The target is a carboxymuconolactone decarboxylase-like domain-containing protein from Burkholderiales.

Target sequence: MTQKPDDFTEIGDKTRRTIIGDEYVDPMLASLSPFDREWQKYLNNELWGRTWARGVLSHQQLSLINLGMLAGLGRMEEFELHFRIALKRTKVPLAQLREVLMHLSFYCGVPVGRDCFAIARRILKEENIDLTELEGTP

Starting antibody Fv, with VH and VL each numbered sequentially: VH: QVQLVQSGAEVKKPGASVKVSCKASGYTFPHYEMHWVRQAPGQGLEWMGYIMGDSGTTEYNQKFKDRVTMTRDTSTSTVYMELSSLRSEDTAVYYCARPVIVGDGFEYWGQGTLVTVSS VL: DVVMTQSPLSLPVTLGQPASISCRSSQSLLGSYGNTDLHWFQQRPGQSPRRLIYKVSNRASGVPDRFSGSGSGTDFTLKISRVEAEDVGVYYCSQELVRTVTFGGGTKVEIK

The predicted pose of the binder on its target:
Amino acid sequence: MTQKPDDFTEIGDKTRRTIIGDEYVDPMLASLSPFDREWQKYLNNELWGRTWARGVLSHQQLSLINLGMLAGLGRMEEFELHFRIALKRTKVPLAQLREVLMHLSFYCGVPVGRDCFAIARRILKEENIDLTELEGTP
Amino acid sequence: QVQLVQSGAEVKKPGASVKVSCKASGYTFPHYEMHWVRQAPGQGLEWMGYIMGDSGTTEYNQKFKDRVTMTRDTSTSTVYMELSSLRSEDTAVYYCARPVIVGDGFEYWGQGTLVTVSS
Amino acid sequence: DVVMTQSPLSLPVTLGQPASISCRSSQSLLGSYGNTDLHWFQQRPGQSPRRLIYKVSNRASGVPDRFSGSGSGTDFTLKISRVEAEDVGVYYCSQELVRTVTFGGGTKVEIK
Repeated sequence: MTQKPDDFTEIGDKTRRTIIGDEYVDPMLASLSPFDREWQKYLNNELWGRTWARGVLSHQQLSLINLGMLAGLGRMEEFELHFRIALKRTKVPLAQLREVLMHLSFYCGVPVGRDCFAIARRILKEENIDLTELEGTP
Repeated sequence: QVQLVQSGAEVKKPGASVKVSCKASGYTFPHYEMHWVRQAPGQGLEWMGYIMGDSGTTEYNQKFKDRVTMTRDTSTSTVYMELSSLRSEDTAVYYCARPVIVGDGFEYWGQGTLVTVSS
Repeated sequence: DVVMTQSPLSLPVTLGQPASISCRSSQSLLGSYGNTDLHWFQQRPGQSPRRLIYKVSNRASGVPDRFSGSGSGTDFTLKISRVEAEDVGVYYCSQELVRTVTFGGGTKVEIK
């Protein structure tokens, strides 16, 4: 049995599973081919083990940053993924999710904001999220 | 070894407040959320809410929203749950509980803290 | 809120015989990526709860293979293939579909 790489392999795997969930990670790992297996090892170590696990920013702050960046880049499939992550796993408060979408509407453009709100509204309905706490807030 | 050690039993009068602590060890405290679950005598488990270790943000069961406050102190790896305006039906054992991975349920539980509310 | 209903509330069993506990949710627990975050906890007399089964059918560490979970959608079952004396206690299902948690009312397993 070869020695595992230093702590980043294990830390990366744990961080990835914490942030995106086993139900995403397990099928992805089972489908790896020799073509993309090494790239996934790099992602595991560098993105999940070294970047997400740094601890200087909270996972919630990283989620908010990703939502803004992905919206600005027009990466709507990844925006949807990260909105679901923020809702279930990093557990960004609903008011903050609304706030980041409001903010990005004016730095990325109203059409981008409309698309992001449409995605968010669909997800919140699909997941039966109680929006009562938002009533009467700014 | 992950351990969650809670503060000792409390006896309170109606209308008072109680603050239960849960001291965590054996893991990187800010990386994990902490939940509170209570159990009235002879009754089932009731989820009260959670606090995120790194951000300190919270979400509460609507039943308790107006009376519960959860806080944490990252320097001591301790989570607190404060319940105000106590009533006799708040008599319960209060547990802190933590997942390993969100969506996999609570792997670790504190020993429980009995809070008795009596006139 | 997602309501979790367990049956039976009390389950007297004979040592060595099977036991089966039902848990029903008020809405489907199937998540957006095919996940079903339905869990079972065991609480022995005088002890804190412990995780028994997670995500329908995965046994937690240290849980004997006589415990198994199954189900989908809104209907879930915990089975004990051969009840032992240490299995006495109350069993709870729980859901955590998105960010809040609800528990079933519990099923008390006792030896008759």

All structures and changes in binding described here come from computation, not from experiment.

## Step 1: VH Val100Arg

VH Val100, in CDR-H3, has no stable contact with the target. Replacing it with arginine is predicted to improve binding, and the variant becomes the template, the design on which further mutations are made. Arg100 forms a salt bridge with target Asp22, while nearby VH Ile101 and Val102 gain contacts with target Thr18 and Lys91, respectively. The long, positive side chain probably helps by reaching a carboxylate that valine cannot use.

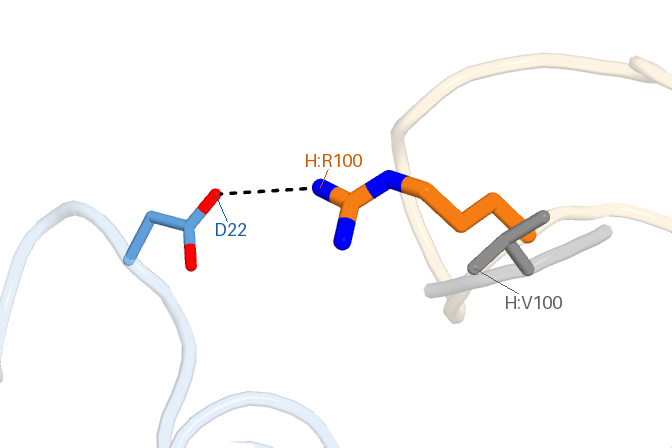
VH Val100Arg beside target Asp22, with the old side chain in gray, the new one in orange and the target in blue. Throughout, dashed lines are the polar contacts of just the one model drawn; the discussion ignores those that don't recur across predictions.

## Step 2: VL Asp37Tyr

Tyrosine replaces VL Asp37, a CDR-L1 residue that forms a salt bridge with target Lys88 and lies near the like charge of target Glu23. Predicted binding is much weaker, so the template is unchanged. The variant cannot be placed reliably on the target; loss of the charge pair and crowding by the ring are both plausible causes.

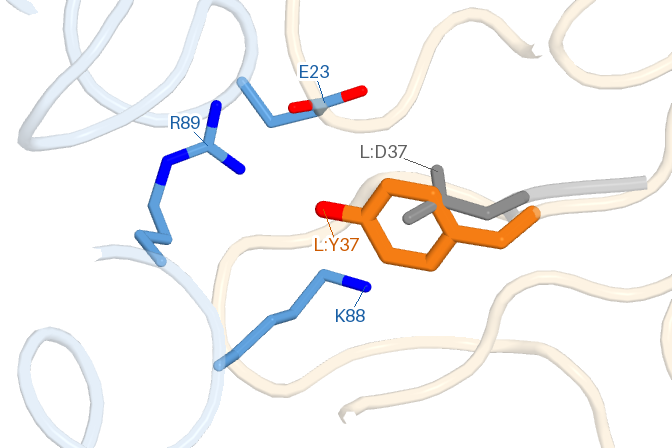
VL Asp37Tyr, superimposed on the template's pose, with target Glu23, Lys88 and Arg89.

## Step 3: VH Ile101Glu

In CDR-H3, VH Ile101 rests against target Arg17 and Thr18. With glutamate here, predicted binding is about the same, and the template keeps isoleucine. Glu101 makes a salt bridge with target Lys14 and a hydrogen bond to Thr18, but the cost of partly desolvating a charge may cancel these gains.

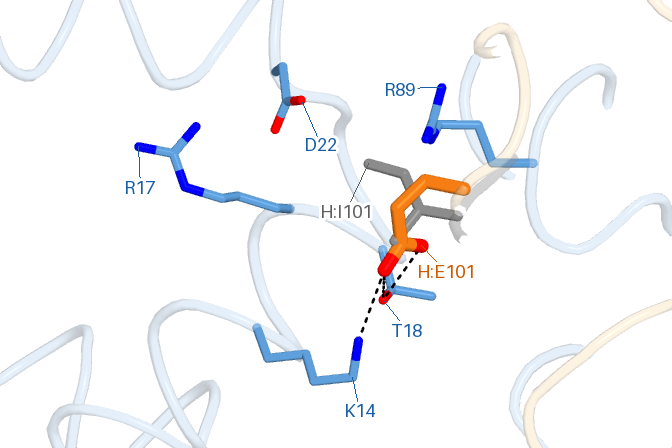
VH Ile101Glu among target Lys14, Arg17 and Thr18.

## Step 4: VL Arg99Asn

VL Arg99, in CDR-L3, hydrogen-bonds to the backbone of target Leu87, Lys91 and Val92 and lies against Leu87 and Lys91. The asparagine variant is expected to be a far weaker binder and is discarded. No dependable model of its complex emerges, but asparagine is presumably too short to reach the backbone carbonyls that suit arginine's guanidinium group.

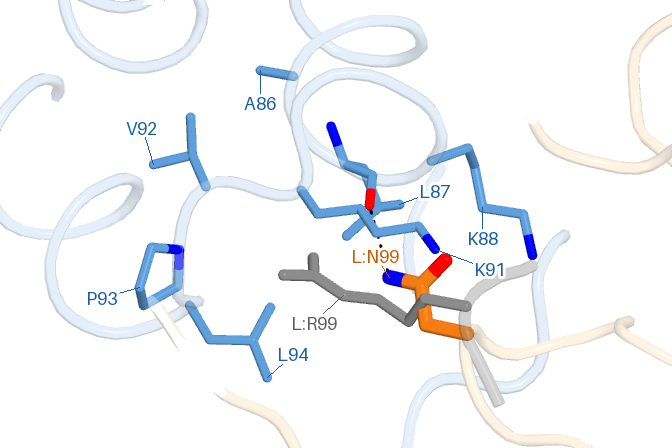
VL Arg99Asn with the target segment containing Leu87, Lys91 and Val92.

## Step 5: VH Val102Ile

This mutation enlarges VH Val102 of CDR-H3, which nestles against target Lys88, Arg89 and Lys91 and hydrogen-bonds to Arg89 through its own backbone. It is predicted to impair binding, and valine stays. Isoleucine preserves the interactions with target Arg89 but loses the packing against both lysines, suggesting that the site accommodates the extra carbon poorly.

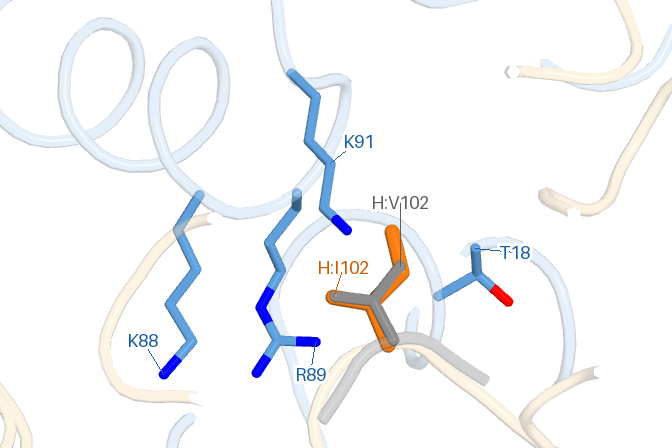
VH Val102Ile with target Thr18, Lys88, Arg89 and Lys91.

## Step 6: VH Tyr50Leu

Leucine takes the place of VH Tyr50, a CDR-H2 residue in contact with target Lys91. Predicted binding is essentially unaltered, and the mutation is not carried forward. Leu50 meets the same lysine, so a nonpolar surface seems sufficient here, without the ring or its hydroxyl.

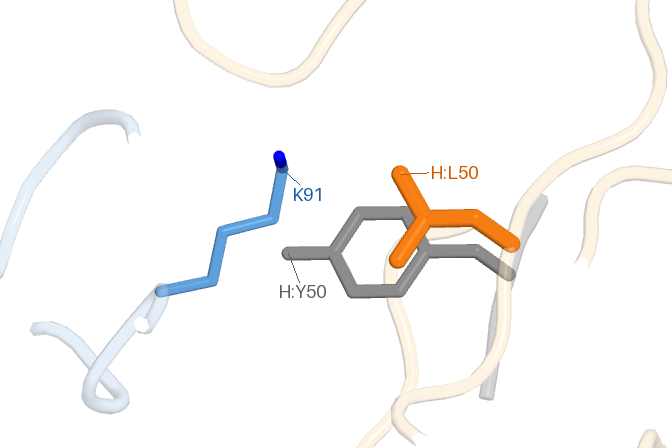
VH Tyr50Leu next to target Lys91.

## Step 7: VH Thr57Leu with VL Asn35Lys/Leu97Val

VH Thr57 (CDR-H2) hydrogen-bonds to target Gln60 and touches Pro93. VL Asn35 (CDR-L1) lies against target Glu23, and the backbone of VL Leu97 (CDR-L3) hydrogen-bonds to target Lys88. When they become leucine, lysine and valine, respectively, predicted binding is weaker, and the template stands.

VH Leu57 still meets target Pro93 but cannot hydrogen-bond to Gln60, and VL Lys35 touches target Glu23 without forming a salt bridge. VL Val97 only grazes target Glu127, and the backbone bonds from VL positions 96 and 97 to target Lys88 disappear. Lost hydrogen bonding may contribute, although no single mutation can be blamed.

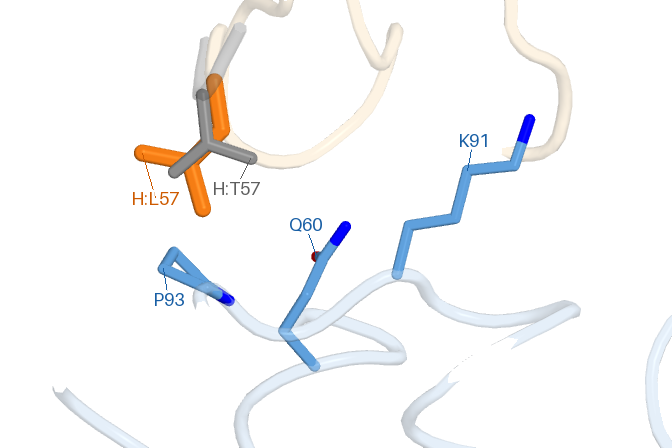
VH Thr57Leu with target Gln60, Lys91 and Pro93.

## Step 8: VL Val98Trp

VL Val98, in CDR-L3, sits against target Leu87, Lys88, Glu127 and Ile129, with a backbone hydrogen bond to Lys88. The tryptophan variant is expected to be a comparable binder, and valine is retained. Trp98 engages the same residues, which suggests that this patch has room for a large side chain but does not reward it.

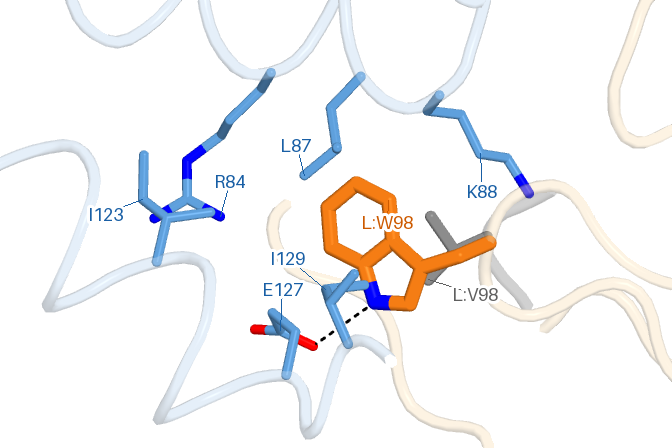
VL Val98Trp among target Leu87, Lys88, Glu127 and Ile129.

## Step 9: VH His31Met

Methionine replaces VH His31, a CDR-H1 residue that only brushes target Ala53. Predicted binding is stronger, and this variant becomes the template. Met31 makes light contact with target Thr15, Thr18 and His59, and VH Met52 now reaches target Thr90, while VL Glu96 and Leu97 lose their backbone bonds to target Lys88. A flexible, nonpolar side chain may fit this surface better, but such faint contacts do not fully explain the gain.

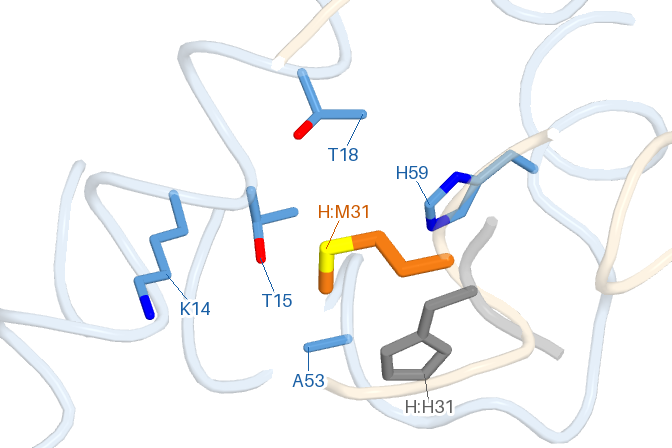
VH His31Met with target Lys14, Thr15, Thr18, Ala53 and His59.

## Step 10: VH Tyr50Phe/Gly53Val with VL Gly34Arg

Here phenylalanine replaces VH Tyr50, which lies against target Lys91. Valine and arginine replace VH Gly53 (CDR-H2) and VL Gly34 (CDR-L1), neither of which has a persistent target contact. The combination is expected to be a stronger binder and is adopted as the template.

VH Phe50 keeps the contact with target Lys91, and the other new side chains find no steady partner. Some interactions are even lost, including the salt bridge from VL Lys55 to target Glu23. The contacts do not account for the improvement, and it cannot be assigned to any one mutation.

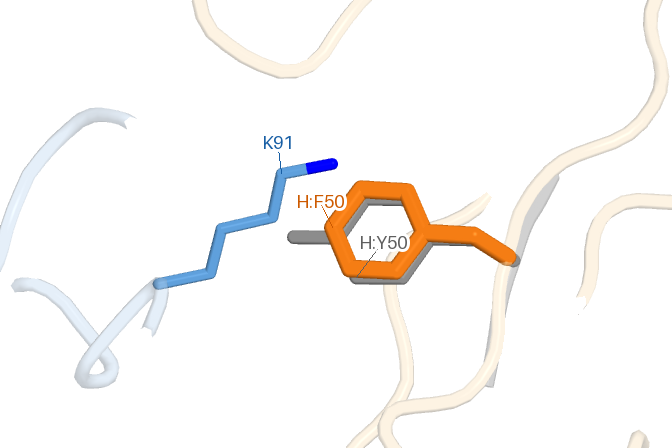
VH Tyr50Phe next to target Lys91.

## Step 11: VL Ala60Asp

VL Ala60, in CDR-L2, makes no lasting contact with the target. Introducing aspartate is predicted to impair binding, so alanine remains. Asp60 does not engage the target either, and salt bridges appear elsewhere, from VL Lys55 to target Glu23 and from VL Glu96 to target Lys91. The contacts leave this result unexplained.

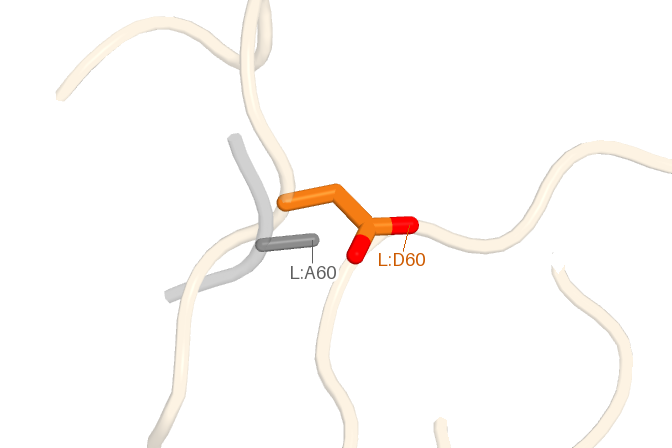
VL Ala60Asp, with no target residue near enough to be drawn.

## Step 12: VH Asp54Thr

In CDR-H2, VH Asp54 touches target Ser58 and hydrogen-bonds to the backbone of His59. With threonine in its place, predicted binding is far weaker, and the mutation is dropped. Thr54 still meets target Ser58 but loses the hydrogen bond. Target His59 lies at the start of a helix, where exposed backbone amides probably favor a carboxylate over a neutral hydroxyl.

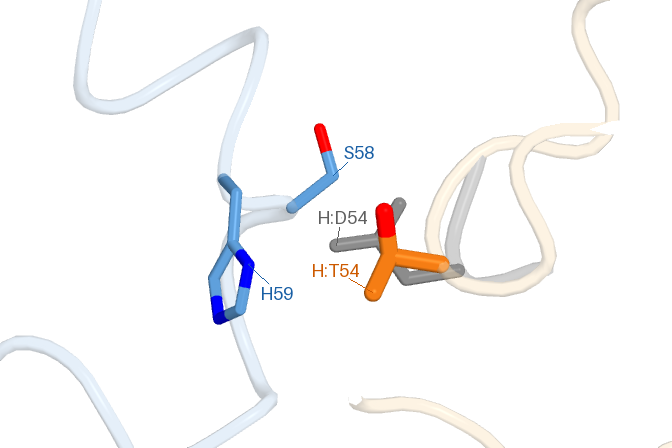
VH Asp54Thr beside target Ser58 and His59.

## Step 13: VH Arg100Asn

Asparagine replaces VH Arg100, the salt-bridge partner of target Asp22. The change is predicted to impair binding severely, and arginine is kept. Asn100 hydrogen-bonds to target Lys14 instead, apparently a poor substitute. Together with the earlier comparison against valine, this points to the charge pair as the reason arginine is preferred.

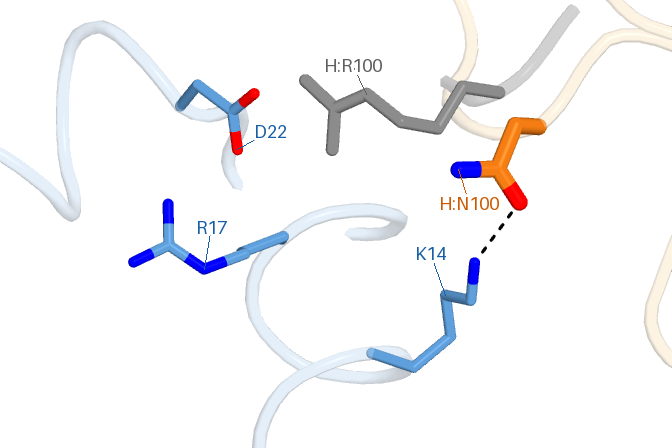
VH Arg100Asn with target Lys14, Arg17 and Asp22.

## Step 14: VH Tyr32Asn with VL Asp37Gly/Arg99Asp

VH Tyr32 (CDR-H1) skims target Lys14 and Thr18, VL Asp37 pairs with target Lys88, and VL Arg99 hydrogen-bonds to the backbone of target Leu87 and Val92. The variant carrying asparagine, glycine and aspartate at these positions is expected to be a much weaker binder and is set aside. Its position on the target cannot be modelled with confidence. The effects are not separable, but steps 2 and 4 make the VL mutations the likelier causes.

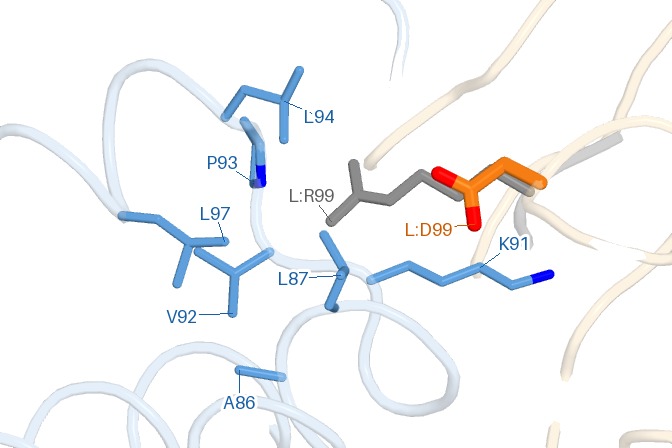
VL Arg99Asp, superimposed on the template's pose, with target Leu87, Lys91 and Val92.

## The final design and what the target favors

The best design is the template from step 10, which carries VH His31Met/Tyr50Phe/Gly53Val/Val100Arg and VL Gly34Arg. Its predicted binding is much stronger than that of the starting Fv, and its interface is modelled with confidence.

Final sequence: VH: QVQLVQSGAEVKKPGASVKVSCKASGYTFPMYEMHWVRQAPGQGLEWMGFIMVDSGTTEYNQKFKDRVTMTRDTSTSTVYMELSSLRSEDTAVYYCARPRIVGDGFEYWGQGTLVTVSS VL: DVVMTQSPLSLPVTLGQPASISCRSSQSLLGSYRNTDLHWFQQRPGQSPRRLIYKVSNRASGVPDRFSGSGSGTDFTLKISRVEAEDVGVYYCSQELVRTVTFGGGTKVEIK

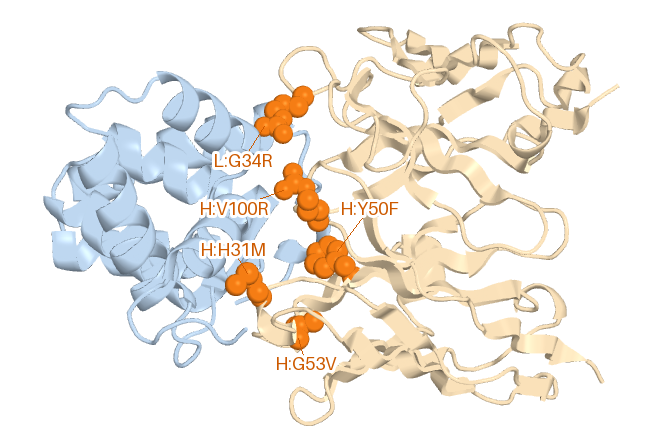
The final complex, with the target in pale blue, the binder in pale orange and the side chains that differ from the start as orange spheres.

The predictions favor a binder that grips the target segment from Leu87 to Val92. This calls for arginine at VL 99 to reach the target backbone, aspartate at VL 37 to pair with target Lys88, and a compact valine at VH 102 against target Lys88 and Arg89. Target Lys91 is met by the charge of VH Glu33, which no step tests, and by a hydrophobic side chain at VH 50. Beyond this segment, the favored residues are arginine at VH 100 for target Asp22, aspartate at VH 54 for the backbone of target His59, and methionine at VH 31, which rests against target Lys14 and Thr15 in the final model.

VH 50, VH 101 and VL 98 appear more permissive, accepting quite different side chains with little predicted effect. The models disfavor giving up the charged anchors at VH 54, VH 100, VL 37 and VL 99, even for polar side chains able to form hydrogen bonds. They also disfavor enlarging VH 102 to isoleucine and, although it makes no steady target contact, placing aspartate at VL 60.